The target was the MoeA C-terminal domain-containing protein of Phytohabitans flavus.

Target sequence: MRISATVSGLLPGERCRLLVRTVTGERILAGGWVVSPAAPRDDAVTVQATALVAPEDIAAIQVENTEGVLLASVPA

Starting nanobody binder, numbered sequentially along the chain: QVQLQESGGGLVQPGGSLRLSCAASGTISDDDDMGWYRQAPGKERELVASITGSRVRIYAESVEGRFTISRDNVKNTLYLQMNSLKPEDTAMYYCRDYDSDSWGQGTQVTVSS

Co-folded model of the target and the binder:
């Protein structure tokens, strides 16, 4: 499955993971990025990733930082 | 439980603008995560935009730069400002409250010349 979205409001310098949560409770790492330390406060980042998961198996798409703090969650 | 009512849909020409409203009733936290979804005939429902917490906003790539999600916590109302509308934006638009997993009945947006 391909994931493409624009995310705004992340803090500059944040280290982010893109995760797919499956309906069976799995956590699949689909990507990661670092928000530029120079980014403006309302800067938007386009996230593109692929995950080996069928769309019907997705429960949520989430962004966490590397400390495990949930920054965003969009249920399917 | 939360009850959601969408309004503001209609018929508009390409390049036009609409603002959708989603009035929420019941007990709602100021920081409930919410989103707008849409479903065109014969297609699966898809995310359009989401607001998470006070500052994180997520947009489908197809609407980035054209649509803006916002919230008025005094009125418990979620908005979707839709600019530069295209025929492919034609769909039933639904509001969703994530915590209660509540959906509105939807408001139709039709973009046609």
């Amino acid at each position: 499955m391909r994931i493409s979205a624009t995310v705004s409001g992340l803090l500059p310098g944040e280290r982010c993971r893109l995760l797919v949560r499956t309906v069976t409770g799995e956590r699949i790492l689909a990507g990661g990025w670092v928000v530029s330390p120079a980014a403006p406060r309302d800067d938007a980042v386009t996230v593109q990733a692929t995950a080996l998961v069928a769309p019907e198996d997705i429960a949520a798409i989430q962004v966490e930082n590397t400390e495990g703090v949930l920054l965003a969650s969009v249920p399917a | 439980q939360v009850q959601l009512q969408e309004s503001g849909g209609g018929l508009v020409q390409p390049g036009g603008s609409l603002r959708l409203s989603c009035a929420a009733s019941g007990t709602i936290s100021d920081d409930d995560d919410m989103g707008w979804y849409r479903q065109a005939p014969g297609k699966e429902r898809e995310l359009v935009a989401s607001i998470t917490g006070s500052r994180v906003r997520i947009y489908a790539e197809s609407v980035e730069g054209r649509f803006t999600i916002s919230r008025d916590n005094v009125k418990n109302t979620l908005y979707l400002q839709m600019n530069s509308l295209k025929p492919e934006d034609t769909a039933m638009y639904y509001c969703r409250d994530y915590d209660s997993d509540s959906w509105g009945q939807g408001t139709q947006v039709t973009v046609s010349s």

All structures and outcomes described here are computed predictions that have not been verified by measurement.

The first variant combined Arg57Phe and Tyr59Leu in the binder's CDR2, where the original residues formed backbone-to-backbone hydrogen bonds with target Ser8 and Thr6, respectively. Introduced into the starting template, the pair produced a large predicted loss in binding. No reliable complex emerged, suggesting that side chains can matter even where the backbone makes the contact.

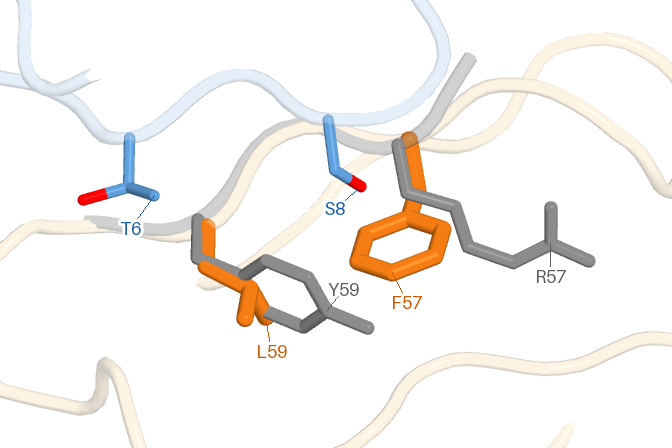
Arg57Phe and Tyr59Leu overlaid on the template's pose, with old side chains gray, new ones orange, and target Thr6 and Ser8 blue. These views use one predicted model apiece and draw its polar contacts as dashes; the text follows the consensus of the predictions, so the two can differ.

Arg55Tyr removed a CDR2 charge near the like-charged target Arg41, while Tyr98Leu replaced a CDR3 ring resting against target Pro75. Under these mutations, predicted binding was far worse. The binder could not be placed with confidence, so any relief of repulsion was apparently outweighed.

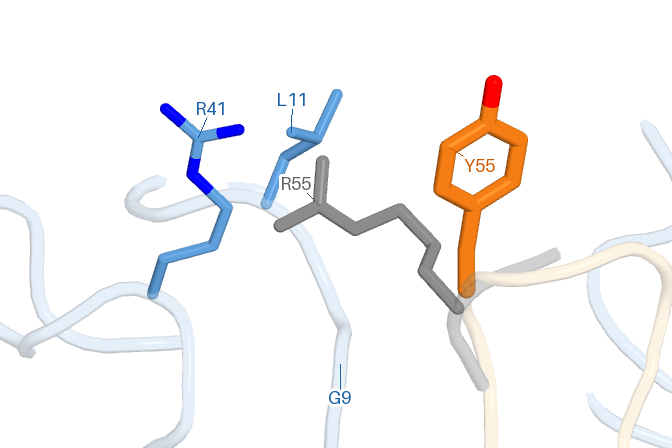
Arg55Tyr with target Gly9, Leu11 and Arg41.

Arg96Met altered a CDR3 residue that lay against target Pro75 and hydrogen-bonded to the backbone of Pro75 and Ala76. The computed verdict was a severely impaired binder. Its placement became uncertain, plausibly because methionine offers a flexible chain without arginine's hydrogen-bond donors.

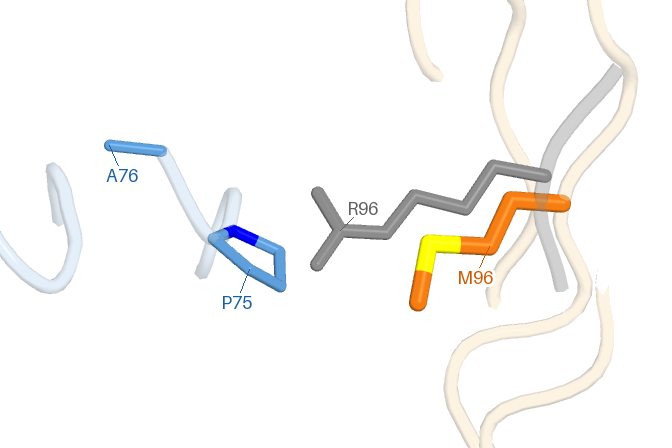
Arg96Met with target Pro75 and Ala76.

Arg57Asn changed only the residue whose backbone paired with target Ser8. The prediction was a large regression from the template. No well-defined binding mode remained. Asparagine can make the same backbone bond, so the loss may reflect its shorter, uncharged side chain.

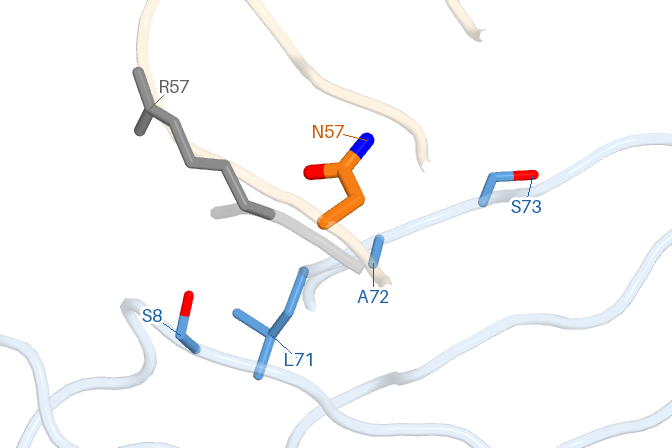
Arg57Asn overlaid on the template's pose, with target Ser8, Leu71, Ala72 and Ser73.

Arg57Lys, at the same site opposite target Ser8, was paired with Asp99Glu, at a CDR3 position with no persistent target contact. With the binder so modified, predicted affinity rose. Lys57 kept the backbone bond, Glu99 remained unengaged, and binder Ser50 and Ile58 gained packing against target Val74. Retaining a long, positive side chain at 57 may have preserved the pairing, although the gain could not be assigned to either mutation. This variant became the template.

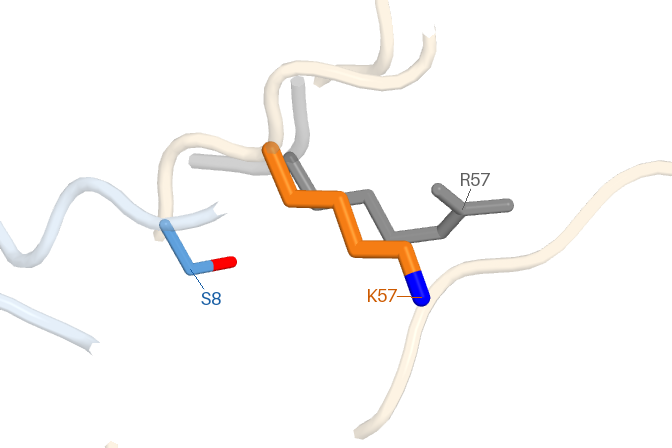
Arg57Lys with target Ser8.

Thr52Val exchanged a hydroxyl for a methyl group on a CDR2 residue lying against target Ala72. Introduced into the template, it produced a large loss in modelled binding. Val52 still met Ala72, but the binder shifted. Its Arg55 gained backbone hydrogen bonding to target Ser8 and a salt bridge to target Glu14, while its Val56, Lys57 and Ile58 lost their respective contacts with target Leu10, Ser8 and Val7. The hydroxyl may therefore help keep CDR2 in register.

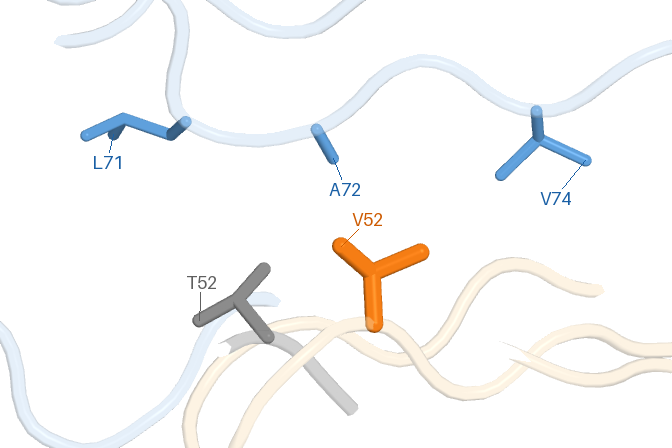
Thr52Val with target Leu71, Ala72 and Val74.

Arg55Gln changed a residue that only grazed target Ser8 and Gly9, and Tyr98Trp enlarged the ring against target Pro75. Under the two mutations, computed binding was much worse. No dependable arrangement was found, and this variant alone could not separate their effects.

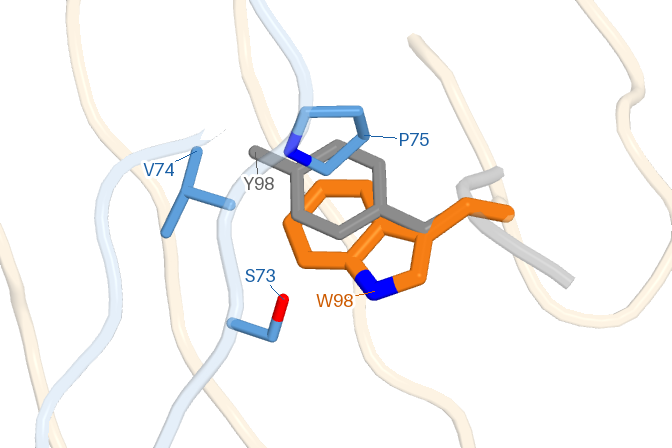
Tyr98Trp from the double variant, with target Ser73, Val74 and Pro75.

Tyr98Trp was then made alone, again replacing the tyrosine against target Pro75. The predicted verdict was a greatly impaired binder. Tryptophan was sufficient to leave the complex unresolved, perhaps because its double ring was too bulky for the site.

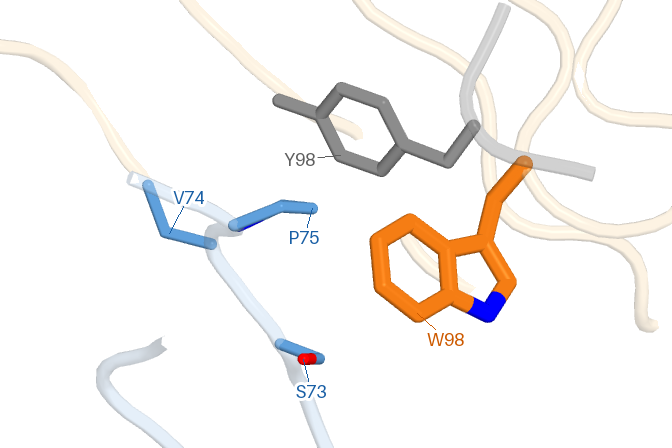
Tyr98Trp with target Ser73, Val74 and Pro75.

Arg96Leu removed the arginine that, in this template, contacted target Pro75 and hydrogen-bonded to the target backbone at Ala76. This was a steep predicted regression. The binder had no clear position, and, as with methionine, a nonpolar side chain seemed unable to replace the polar interaction.

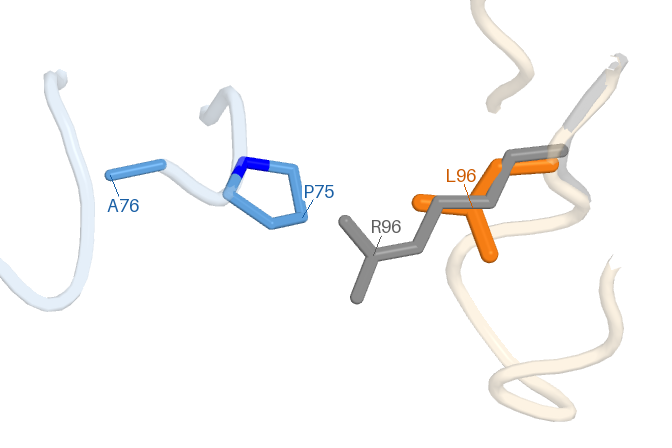
Arg96Leu with target Pro75 and Ala76.

Ser54Arg and Arg55His changed neighbouring CDR2 residues, the first without lasting target contact and the second just brushing target Ser8 and Gly9. Through these mutations, expected affinity increased. Arg54 made no steady contact and His55 touched the same residues as lightly, so the contacts did not explain the gain. Both mutations were carried into the template.

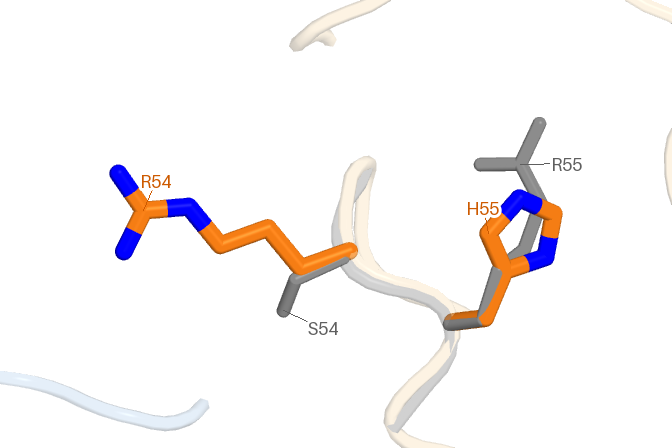
Ser54Arg and Arg55His, with no target residue close enough to be drawn.

His55Arg reverted the residue at the fringe of target Ser8 and Gly9 while retaining binder Arg54. In the template, it produced a loss in predicted binding. Arg55 skimmed the same residues and also target Leu11. Histidine was thus preferred in this background and was kept, possibly because it carries less positive charge, although these faint contacts offered no clear reason.

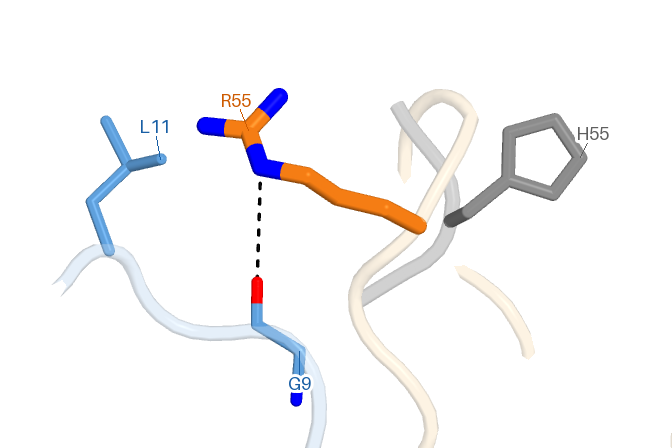
His55Arg with target Gly9 and Leu11.

Tyr59Phe altered the residue paired with the backbone of target Thr6, and Arg96Lys the one that contacted target Pro75 and bonded to the Ala76 backbone. Under this pair, modelled binding was far worse. Phe59 kept its backbone bond, whereas Lys96 lost the hydrogen bond and scarcely reached Pro75. This suggested that charge alone was insufficient at 96, though a cost from removing the Tyr59 hydroxyl could not be excluded.

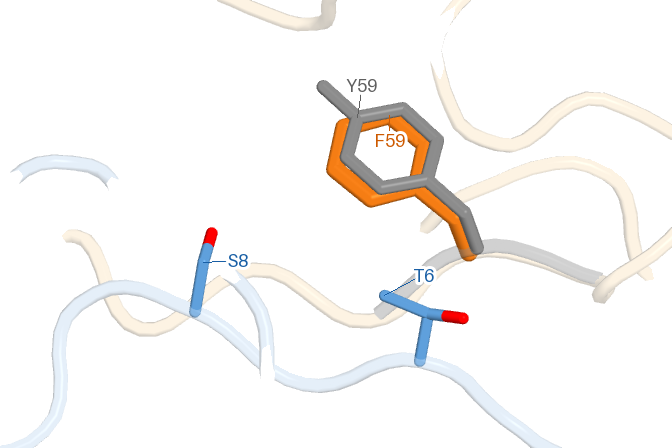
Tyr59Phe with target Thr6 and Ser8.

Tyr98Phe removed the hydroxyl from the ring against target Pro75. The computed verdict was an improved binder. Phe98 packed against both target Val74 and Pro75, while binder Ser50 lost its packing with Val74. A plain phenyl ring probably suited this nonpolar patch while preserving a shape that leucine and tryptophan lacked. The variant became the template.

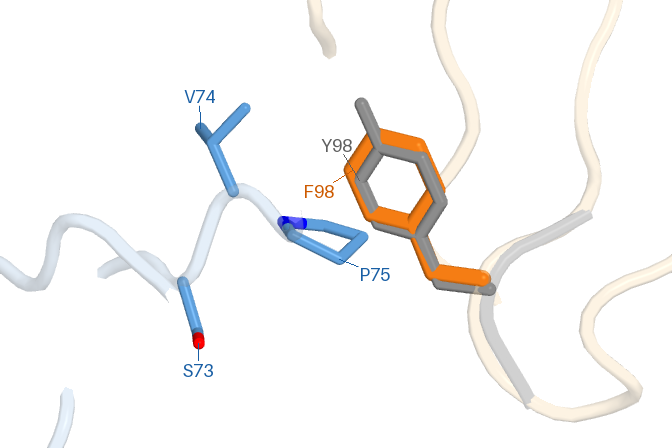
Tyr98Phe with target Ser73, Val74 and Pro75.

Val56Leu and Ile58Leu replaced CDR2 residues resting on target Leu10 and Val7, respectively. The result was a large predicted regression from the template. Yet Leu56 reached target Val7, Leu10, Leu71 and Ala72, Leu58 met target Ala5 and Val7, and binder Ser50 regained target Val74. The broader contacts did not explain the loss. Valine and isoleucine branch at the beta carbon and favor extended strands, so leucine may have supported the backbone pairing less well.

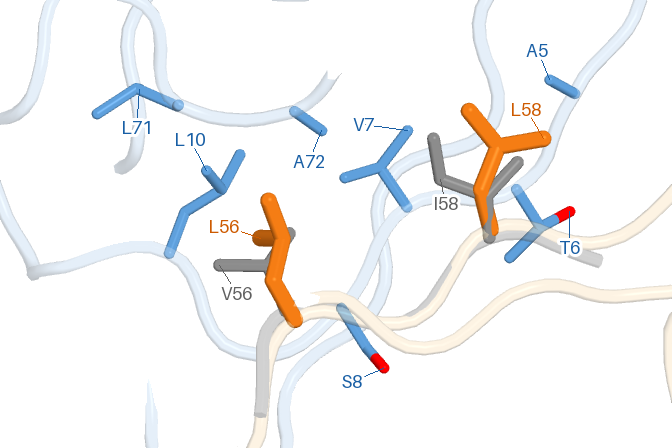
Val56Leu and Ile58Leu with target Ala5, Thr6, Val7, Ser8, Leu10, Leu71 and Ala72.

Ile58Tyr placed an aromatic ring where isoleucine had contacted target Val7. With this modification, predicted affinity fell sharply. No convincing complex was obtained, consistent with a site suited to a smaller, beta-branched hydrophobic residue.

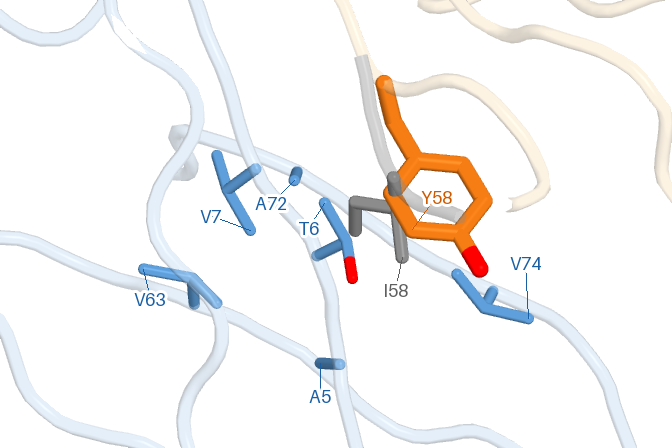
Ile58Tyr with target Ala5, Thr6, Val7, Val63, Ala72 and Val74.

Ser50Asp changed a CDR2 residue in marginal contact with target Val74, and Phe98Arg replaced the ring covering target Val74 and Pro75. Introduced together, they produced a large loss in computed binding. The binder's orientation was undetermined. Either charge could have been costly to bury against this nonpolar surface.

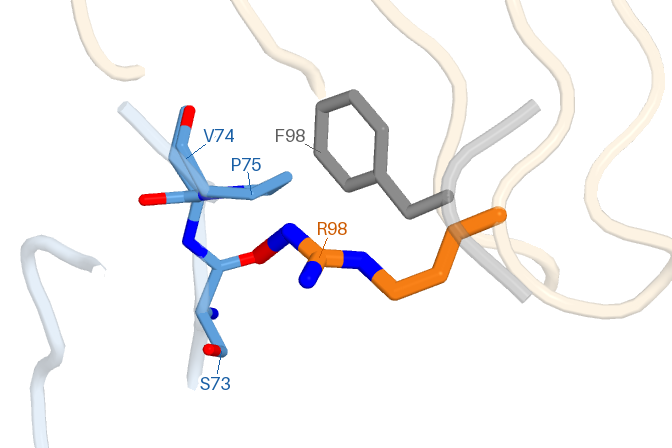
Phe98Arg with target Ser73, Val74 and Pro75.

Tyr59Glu, at the residue paired with target Thr6, was combined with Arg96Lys, at the residue bonded to the target backbone at Pro75 and Ala76. Under these mutations, expected binding was much worse. Unlike the earlier Lys96 variant, this one could not be reliably positioned, hinting at an added cost from losing the ring at 59, although the templates also differed.

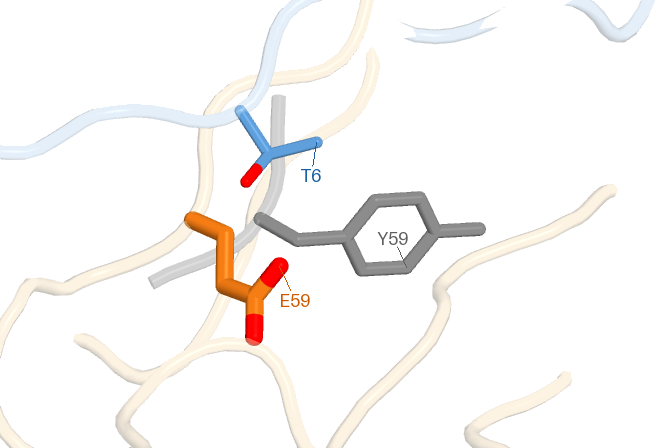
Tyr59Glu with target Thr6.

Phe98Trp enlarged the ring lying across target Val74 and Pro75. The predicted verdict was a heavily impaired binder. As in the earlier tryptophan variants, no trustworthy placement resulted, again suggesting a limit on ring size.

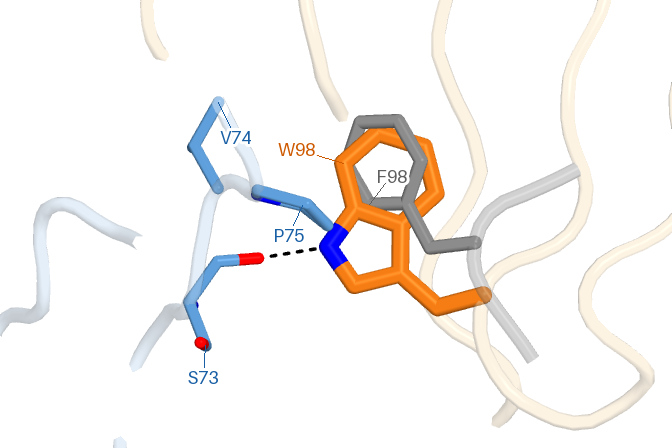
Phe98Trp with target Ser73, Val74 and Pro75.

The best design carried Ser54Arg, Arg55His, Arg57Lys, Tyr98Phe and Asp99Glu. It had a confidently modelled interface and was predicted to bind far better than the starting nanobody.

Final sequence: QVQLQESGGGLVQPGGSLRLSCAASGTISDDDDMGWYRQAPGKERELVASITGRHVKIYAESVEGRFTISRDNVKNTLYLQMNSLKPEDTAMYYCRDFESDSWGQGTQVTVSS

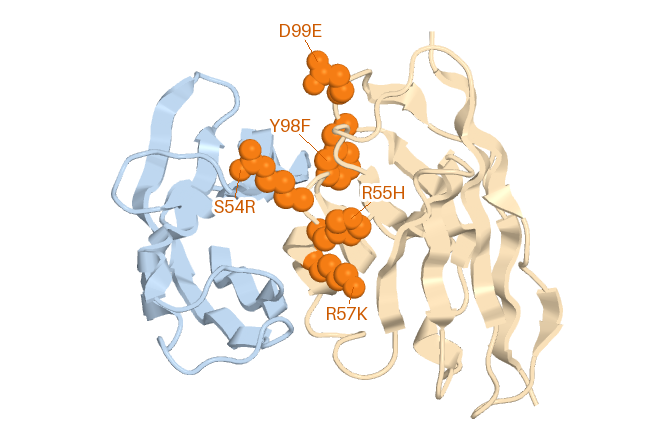
The final complex, with the target pale blue, the binder pale orange, and side chains that differ from the start as orange spheres.

Overall, the predictions favored a binder that paired its CDR2 backbone with a target strand, through Lys57 to target Ser8 and Tyr59 to target Thr6. Position 57 appeared to need a long, positive side chain, and tyrosine remained the safest choice at 59, although it was never changed alone. Beta-branched Thr52, Val56 and Ile58 packed against target Ala72, Leu10 and Val7, respectively, and histidine was preferred to arginine at the peripheral position 55. In CDR3, the predictions favored Arg96 for hydrogen bonding to the target backbone at Pro75 and Ala76, and Phe98 for covering target Val74 and Pro75. Unmutated framework residues completed the interface: Tyr37 bonded to the backbone of target Pro75, Leu47 met target Val74, Glu61 bonded to target Ser4, and Glu64 lay against target Thr6. The predictions argued against replacing Arg96, removing the hydroxyl at 52, placing a bulky ring at 58 or tryptophan at 98, using leucine at both 56 and 58, and introducing charges at 50 and 98 together beside target Val74.